An arginine on a loop, just after a proline and a cysteine, is the most distinctive residue of this site: it offers both a positive charge and a long stem to lie against. It belongs to our target, a DUF2188 domain-containing protein from Hyphomicrobiales (the sequence may be a single domain of it). The binder is a helical minibinder of 77 residues. All structures and binding outcomes here are computed, not measured.

Target: MNSQHTFHTIPCRQGWRVKEGGEILSTHPTQKEGWDAAVKASRLTLAQGKRCRAILHRLDGSIREERVYGRTLP

Starting binder: MSEKEIIRLFREFERFVLDYIAKNIGSSKGYKKFKKEFQRRRERILKRLKKAGDKKAVEAFENLFYAFYEILFDLYN

Here is the predicted structure of the unmutated complex.
């Protein structure tokens, strides 16, 4: 349960930033590039057998999109 | 818009954010409501600064806003 990774794409002064667990992973000039990077990080994490999710935040901080990778349903 | 009015707007915004953080150390109680007000105040302040034509104040405020945005994100997300 504690191996969950969440990759956040959030707005910043320089454009868009990908963060995980309080760490900045990358910064991009556009939302698309930031989101693509978070999705790539999620797919690499899934390839390692780990569940994760990618969350795209709007300029106002609300959630625009969420993808869950490797979710196991009860 | 006078320089003193601009400074007051910035200080009021800072106080609003810092008061929330001080009251909610280690807790996200009321954070959803706070986030709505955080964005509403941003929009109102930007509207006033843009109406005044003060591009330097707009830039300074956006710097302040995003600095607080990341602090709040790290604390409550």
């Amino acid at each position: 349960m504690n191996s969950q990774h969440t990759f956040h794409t959030i707005p910043c002064r320089q454009g868009w930033r990908v963060k995980e667990g309080g760490e900045i992973l990358s910064t991009h000039p556009t939302q698309k590039e930031g989101w693509d990077a978070a999705v790539k990080a999620s797919r690499l994490t899934l390839a390692q057998g780990k569940r994760c999710r990618a969350i795209l935040h709007r300029l106002d901080g609300s959630i625009r999109e969420e993808r869950v990778y490797g979710r196991t349903l009860p | 818009m006078s320089e003193k009015e601009i400074i007051r707007l910035f200080r009021e915004f800072e106080r609003f954010v810092l008061d929330y953080i001080a009251k909610n150390i280690g807790s996200s109680k009321g954070y959803k409501k706070f986030k709505k007000e955080f964005q509403r105040r941003r929009e109102r302040i930007l509207k006033r600064l843009k109406k005044a034509g003060d591009k330097k104040a707009v830039e300074a405020f956006e710097n302040l806003f995003y600095a607080f945005y990341e602090i709040l994100f790290d604390l409550y997300n």

That arginine is the target's R13. Near it are strand residues H8, I10, P11, R17, K19 and H57, and a second loop running from R58 to G61. The binder presents helix 3 to most of this surface and helix 2 to the second loop. Each round modifies the parent, meaning the best design so far.

## Round 1: F73I

Against the parent, the F73I variant loses on predicted affinity. The binder's F73, on helix 3, rests against the target's H8, I10 and H57, and with isoleucine no reliable pose emerges. A branched chain probably cannot cover this patch as a flat ring does.

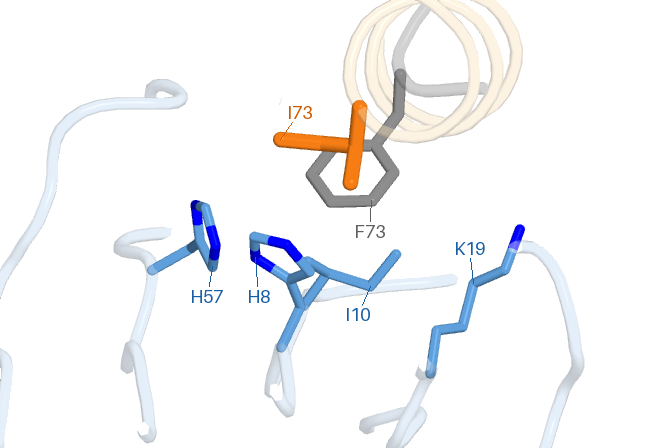
F73I near the target's H8, I10, K19 and H57, with the old side chain in gray, the new one in orange and target residues in blue. Throughout, dashed lines are the polar contacts of just the one model drawn; some don't hold up in repeat predictions, and the text doesn't count them.

## Round 2: E59D and F73L

Bearing E59D and F73L, the binder is predicted to bind less strongly. Its E59, on helix 3, only grazes the target's R13 in the parent, while F73 has substantial contacts. The variant cannot be placed with confidence. Losing the ring is the likelier cause, but the substitutions are not separated.

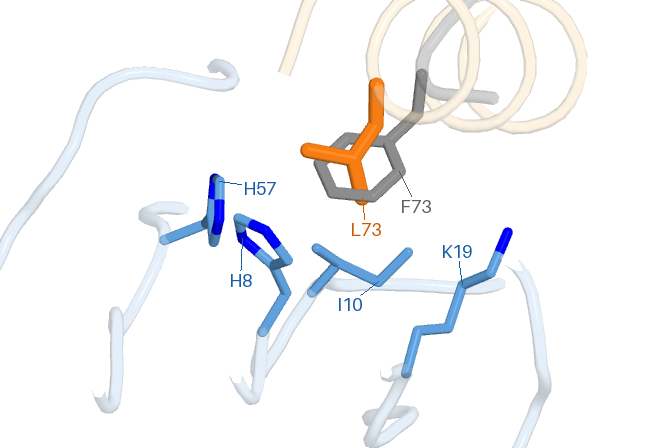
F73L with the target's H8, I10, K19 and H57.

## Round 3: Y66F

Y66F is expected to strengthen the complex. The binder's Y66, on helix 3, lies against the target's P11, C12 and R13; phenylalanine keeps these and adds L59. Removing the hydroxyl plausibly suits a largely nonpolar neighborhood. Elsewhere, binder Q39 gains a hydrogen bond to the backbone of target L59, and binder E62 settles against R13. Y66F is carried forward.

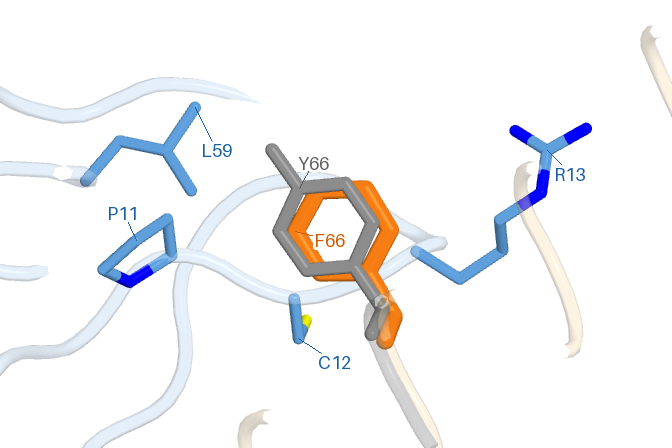
Y66F with the target's P11, C12, R13 and L59.

## Round 4: K35M

K35M greatly strengthens predicted binding. On helix 2, the binder's K35 donates a hydrogen bond to the backbone of target G61, whereas methionine nestles against D60 and G61. Binder Q39 also loses its new hydrogen bond. An exposed hydrogen bond competes with water and can be worth little, so a neutral chain covering the loop may be the better trade. K35M joins the parent.

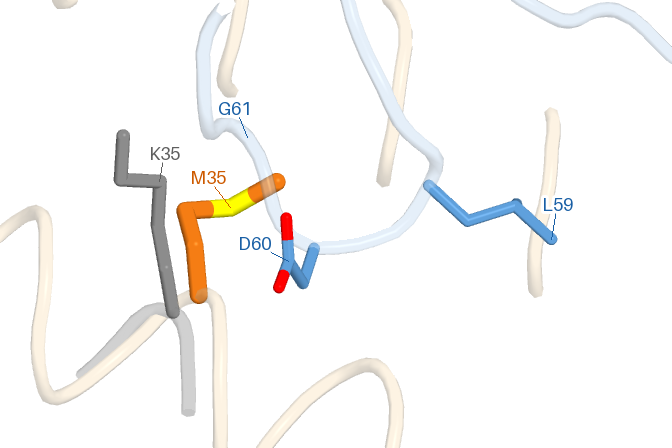
K35M beside the target's L59, D60 and G61.

## Round 5: F66I

Once F66I is in the sequence, predicted affinity is much lower. The binder's ring spans the target's P11, C12, R13 and L59, but isoleucine reaches only C12. Helix 2 is affected too: M35 leaves D60 and G61, and although Q39 and R42 gain contacts with that loop, binder E43 comes close to the like charge of target D60. The ring appears to help seat both helices.

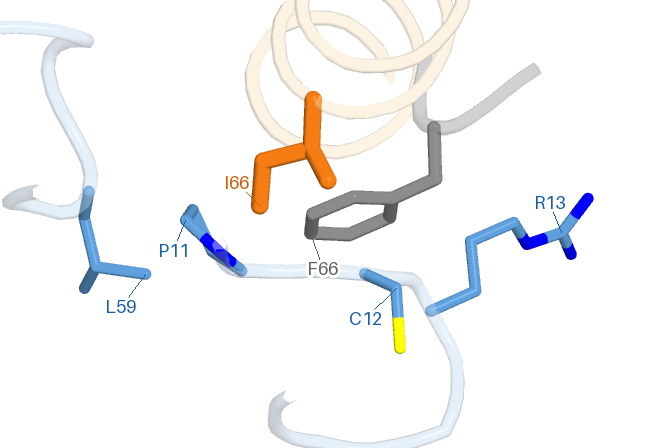
F66I among the target's P11, C12, R13 and L59.

## Round 6: M35E

With M35E, modelled binding goes down sharply. Glutamate hardly meets the target's D60 and G61, which methionine covers, and binder Y69 loses a hydrogen bond to the backbone of target R58. New contacts from binder Q39 and E70 do not compensate. Repulsion from the acidic D60 is a reasonable explanation.

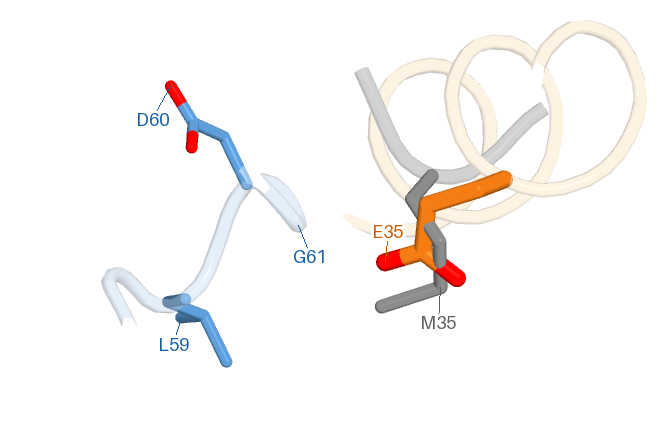
M35E beside the target's L59, D60 and G61.

## Round 7: R42M

The R42M variant roughly ties with the parent on predicted affinity. Either side chain at this helix 2 position merely brushes the target's L59, so there seems little to gain or lose. Binder E70 picks up target I10, while binder M35 lets go of G61. The parent keeps R42.

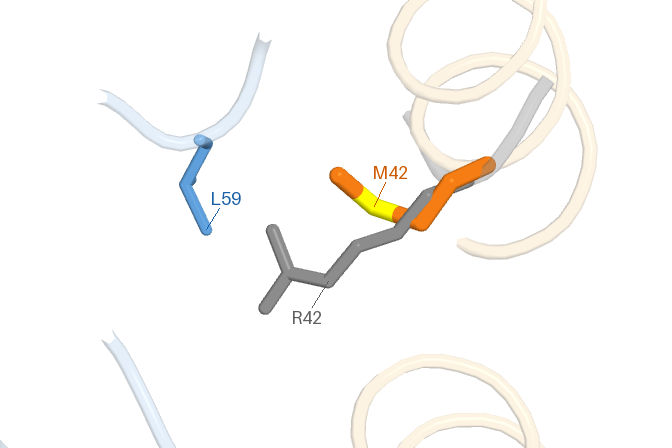
R42M near the target's L59.

## Round 8: F66V

Carrying F66V, the binder is expected to bind far less strongly. Valine still touches the target's P11, C12 and R13, but misses L59. As with isoleucine, binder M35 comes off the second loop and binder E43 approaches target D60. Being hydrophobic is apparently not enough here; the breadth of a ring seems to matter.

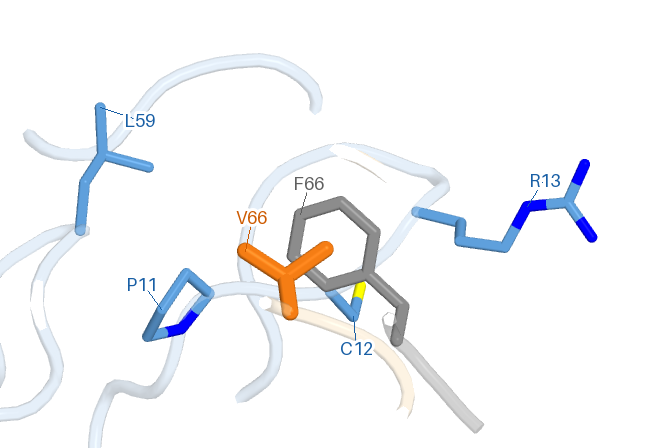
F66V among the target's P11, C12, R13 and L59.

## Round 9: F65K and E70D

Together, F65K and E70D are expected to weaken the complex greatly. On the parent's helix 3, F65 leans on the target's L59, and E70 forms salt bridges with R17 and K19. The variant has no dependable pose. Putting a charge beside leucine and shortening the acid could each be costly, and this round cannot apportion the loss.

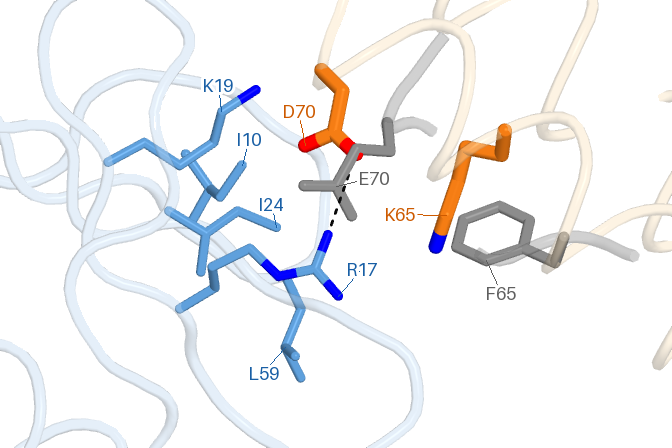
F65K and E70D with the target's I10, R17, K19, I24 and L59.

## Round 10: F73D

F73D markedly weakens computed binding. The binder gives up the ring that covers the target's H8, I10 and H57, and its placement becomes uncertain. Aspartate is small and costly to strip of water, which likely makes it a poor neighbor for I10.

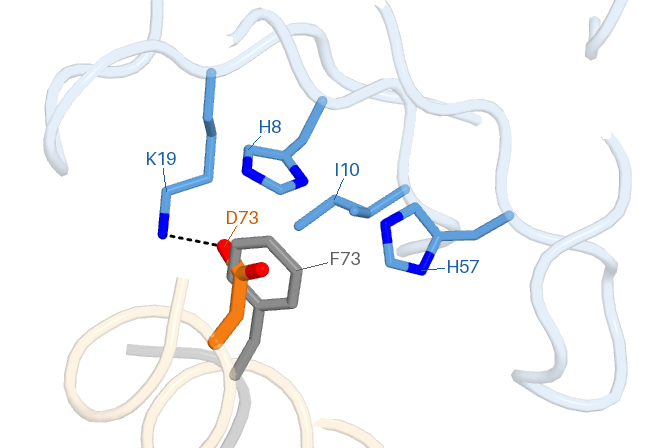
F73D with the target's H8, I10, K19 and H57.

## Round 11: F73M

With F73M in place, affinity is predicted to be much lower. Methionine is nonpolar and flexible, yet no convincing pose replaces the one in which phenylalanine meets the target's H8, I10 and H57. Taken with isoleucine, this suggests that the patch selects for shape as well as hydrophobicity.

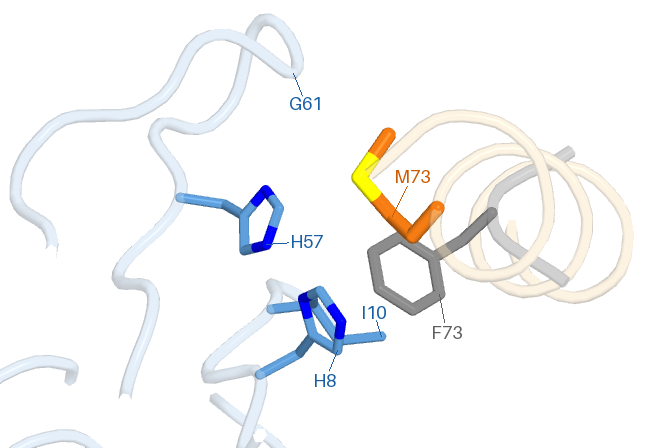
F73M with the target's H8, I10, H57 and G61.

## Round 12: E62D and E70I

For E62D with E70I, predicted binding drops steeply. On the parent's helix 3, E62 lies along the target's R13 and E70 pairs with R17 and K19. The variant yields no trustworthy arrangement. Isoleucine cannot form salt bridges, although the shorter acid at position 62 may share the blame.

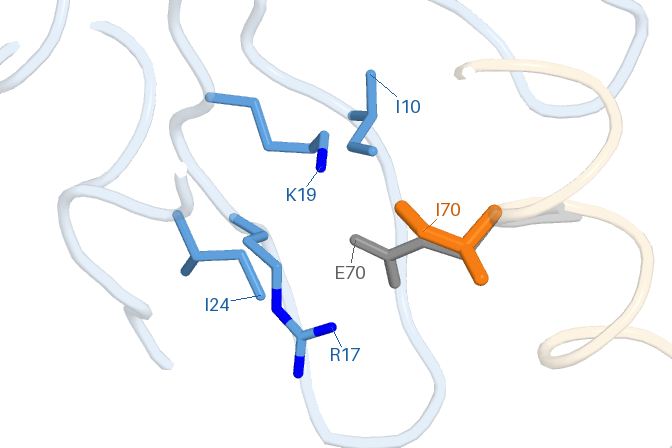
E70I with the target's I10, R17, K19 and I24.

## Round 13: N63D

Against the parent, the N63D variant wins on predicted affinity. The binder's N63, on helix 3, hydrogen-bonds to the target's R13, and aspartate turns this into a salt bridge. The two side chains are almost the same shape, so the gain probably comes from adding charge where the geometry already fits. N63D is kept.

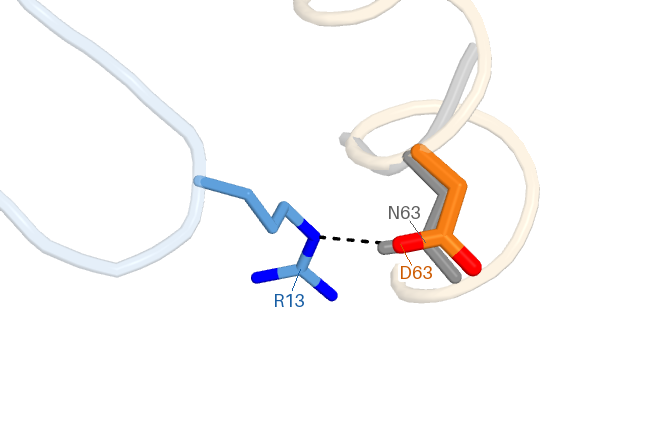
N63D facing the target's R13.

## Round 14: E70D

Bearing E70D alone, the binder is modelled to bind less strongly. Glutamate bridges to the target's R17 and K19 and also lies against K19, while aspartate retains only the bridge to R17. The charge is unchanged, so the missing methylene, and hence reach, is the likely cause.

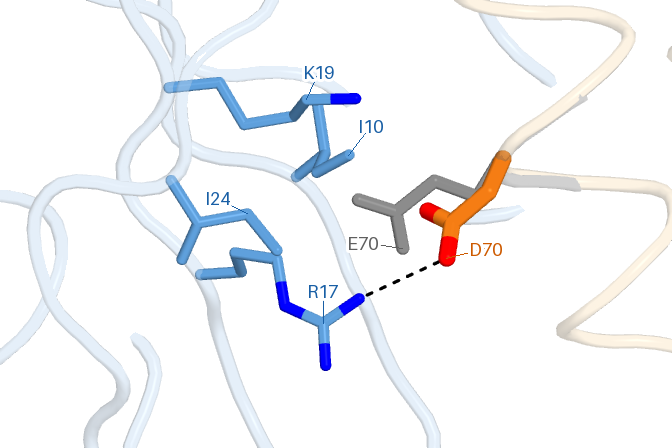
E70D with the target's I10, R17, K19 and I24.

## Round 15: Y69L

Y69L is expected to weaken the complex considerably. The binder's Y69, on helix 3, contacts the target's I10, P11 and L59 and hydrogen-bonds to the backbone of R58. With leucine the pose is unresolved. It is shorter and has no hydrogen-bond donor in its side chain, and either shortcoming could matter.

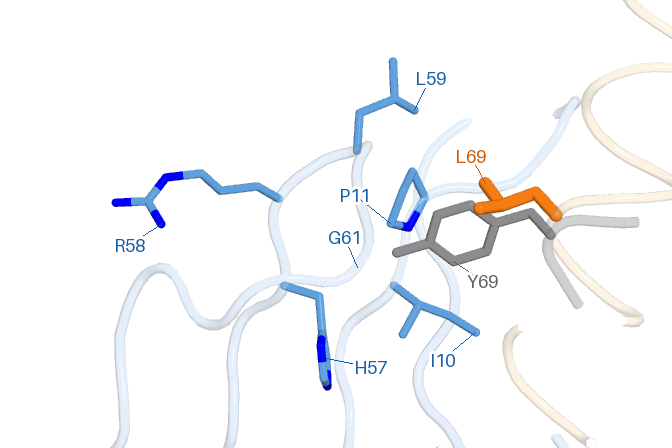
Y69L with the target's I10, P11, H57, R58, L59 and G61.

## Round 16: M35K

M35K strongly weakens predicted binding. Lysine recovers its hydrogen bond to the backbone of target G61 in place of methionine's close fit against D60 and G61, and binder E70 shifts its packing from K19 to I10. This mirrors round 4. Both charges fare badly at position 35, so repulsion cannot be the whole story, and neutral packing seems preferred.

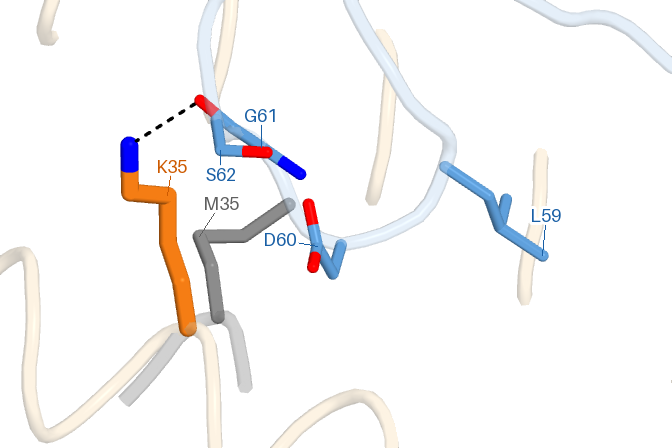
M35K beside the target's L59, D60, G61 and S62.

## Round 17: R42F and E70R

Once R42F and E70R are introduced, expected affinity is far lower. In the current parent, R42 rests on the target's L59 and E70 pairs with R17 and K19. No credible pose is found for the variant. An arginine facing these basic residues should be repelled, though the bulky ring at position 42 is not tested separately.

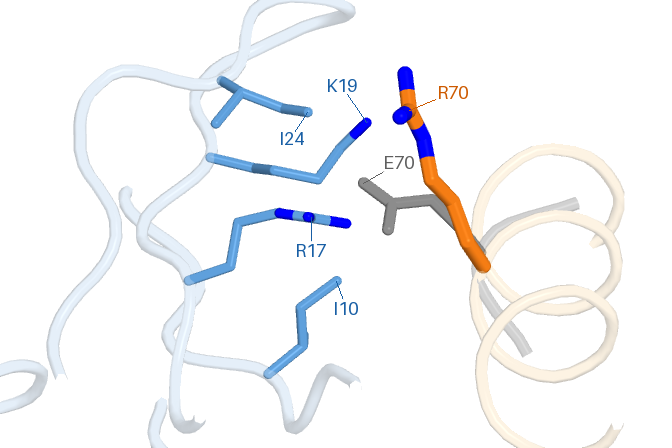
E70R with the target's I10, R17, K19 and I24.

## Round 18: Q39A and Y69R

With Q39A and Y69R, predicted binding goes up. On helix 2, alanine keeps glutamine's contact with the target's D60 but not with L59. On helix 3, arginine gives up tyrosine's contact with I10, stays against P11 and L59, and hydrogen-bonds to the backbone of L59 as well as R58. Its long stem and donor-rich tip seem well suited to this loop.

Binder K36 also gains a salt bridge with target D60, and binder F73 reaches K19, while M35 loses G61. Neither substitution can be credited alone, and both are carried forward.

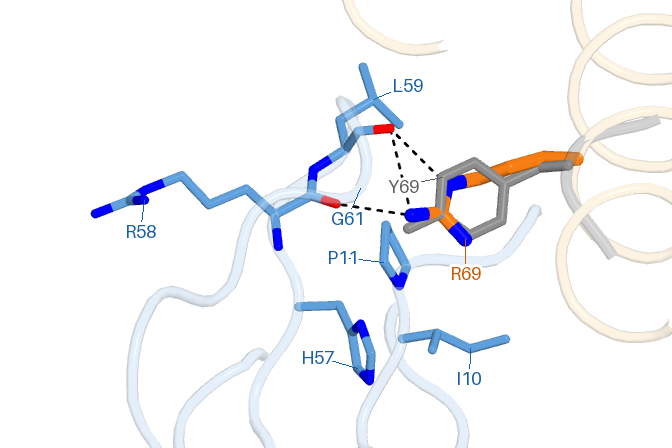
Y69R with the target's I10, P11, H57, R58, L59 and G61.

## Round 19: E70I and F73Y

Against the parent, the variant with E70I and F73Y loses heavily on predicted affinity. It adopts a different pose. The binder's I70 touches the target's H8, I10 and K19, and the salt bridges of E70 are gone. Y73 keeps H8 but leaves I10, K19 and H57 for the target's I55 and I63, hydrogen-bonding to the target's R53 and E66. These new contacts evidently do not repay the losses, and we cannot tell which substitution drives the move.

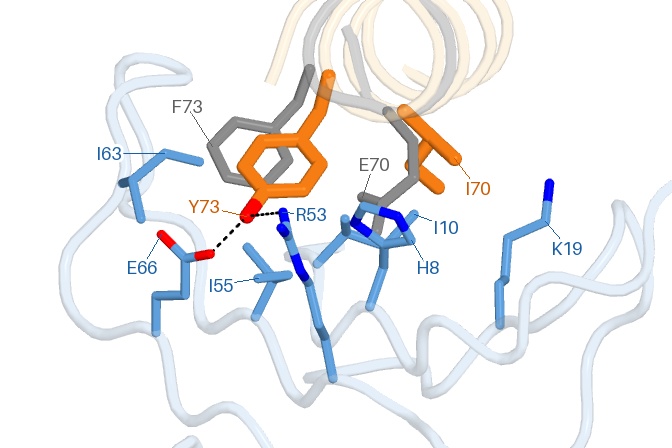
F73Y and E70I, with the old binder laid onto the new pose, near the target's H8, I10, K19, R53, I55, I63 and E66.

## The resulting design

The best design is that of round 18, carrying K35M, Q39A, N63D, Y66F and Y69R. It is predicted to bind far better than the starting binder, with a confidently modelled interface.

Final binder: MSEKEIIRLFREFERFVLDYIAKNIGSSKGYKKFMKEFARRRERILKRLKKAGDKKAVEAFEDLFFAFREILFDLYN

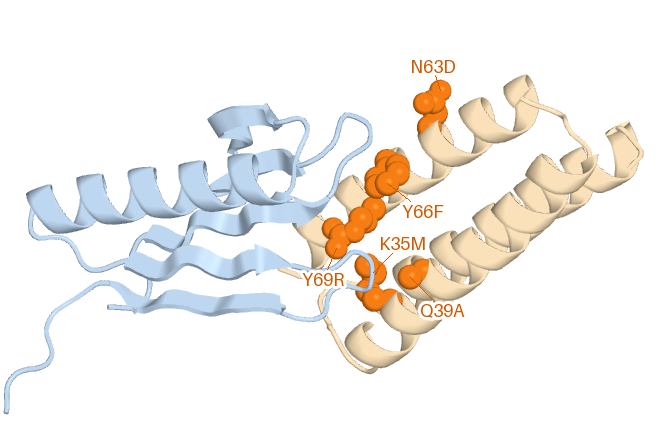
The final complex, with the target in pale blue, the binder in pale orange and side chains that differ from the start as orange spheres.

## What this target wants

The predictions favor phenylalanine at two positions on binder helix 3: F66 across the target's P11, C12, R13 and L59, and F73 over H8, I10, K19 and H57. Every non-aromatic replacement tried at either does worse.

Around these rings, they favor acids facing the target's basic residues: D63 toward R13, and E70, with its full length, toward R17 and K19. Binder E59 and D74 also form salt bridges, with R13 and K19 respectively, although their contributions are not isolated.

Along the target's second loop, the predictions favor neutral methionine at binder position 35 and a long side chain at 69 that can hydrogen-bond to the backbone. Arginine serves there, at least alongside A39. Binder K36 pairs with target D60 and F65 covers L59, while position 42 tolerates methionine.

They argue against trading either ring for a smaller side chain, placing a charge at 35, putting leucine at 69, or shortening the acid at 70. Designs that remove or reverse that acid also fare poorly, though always in company with a second substitution.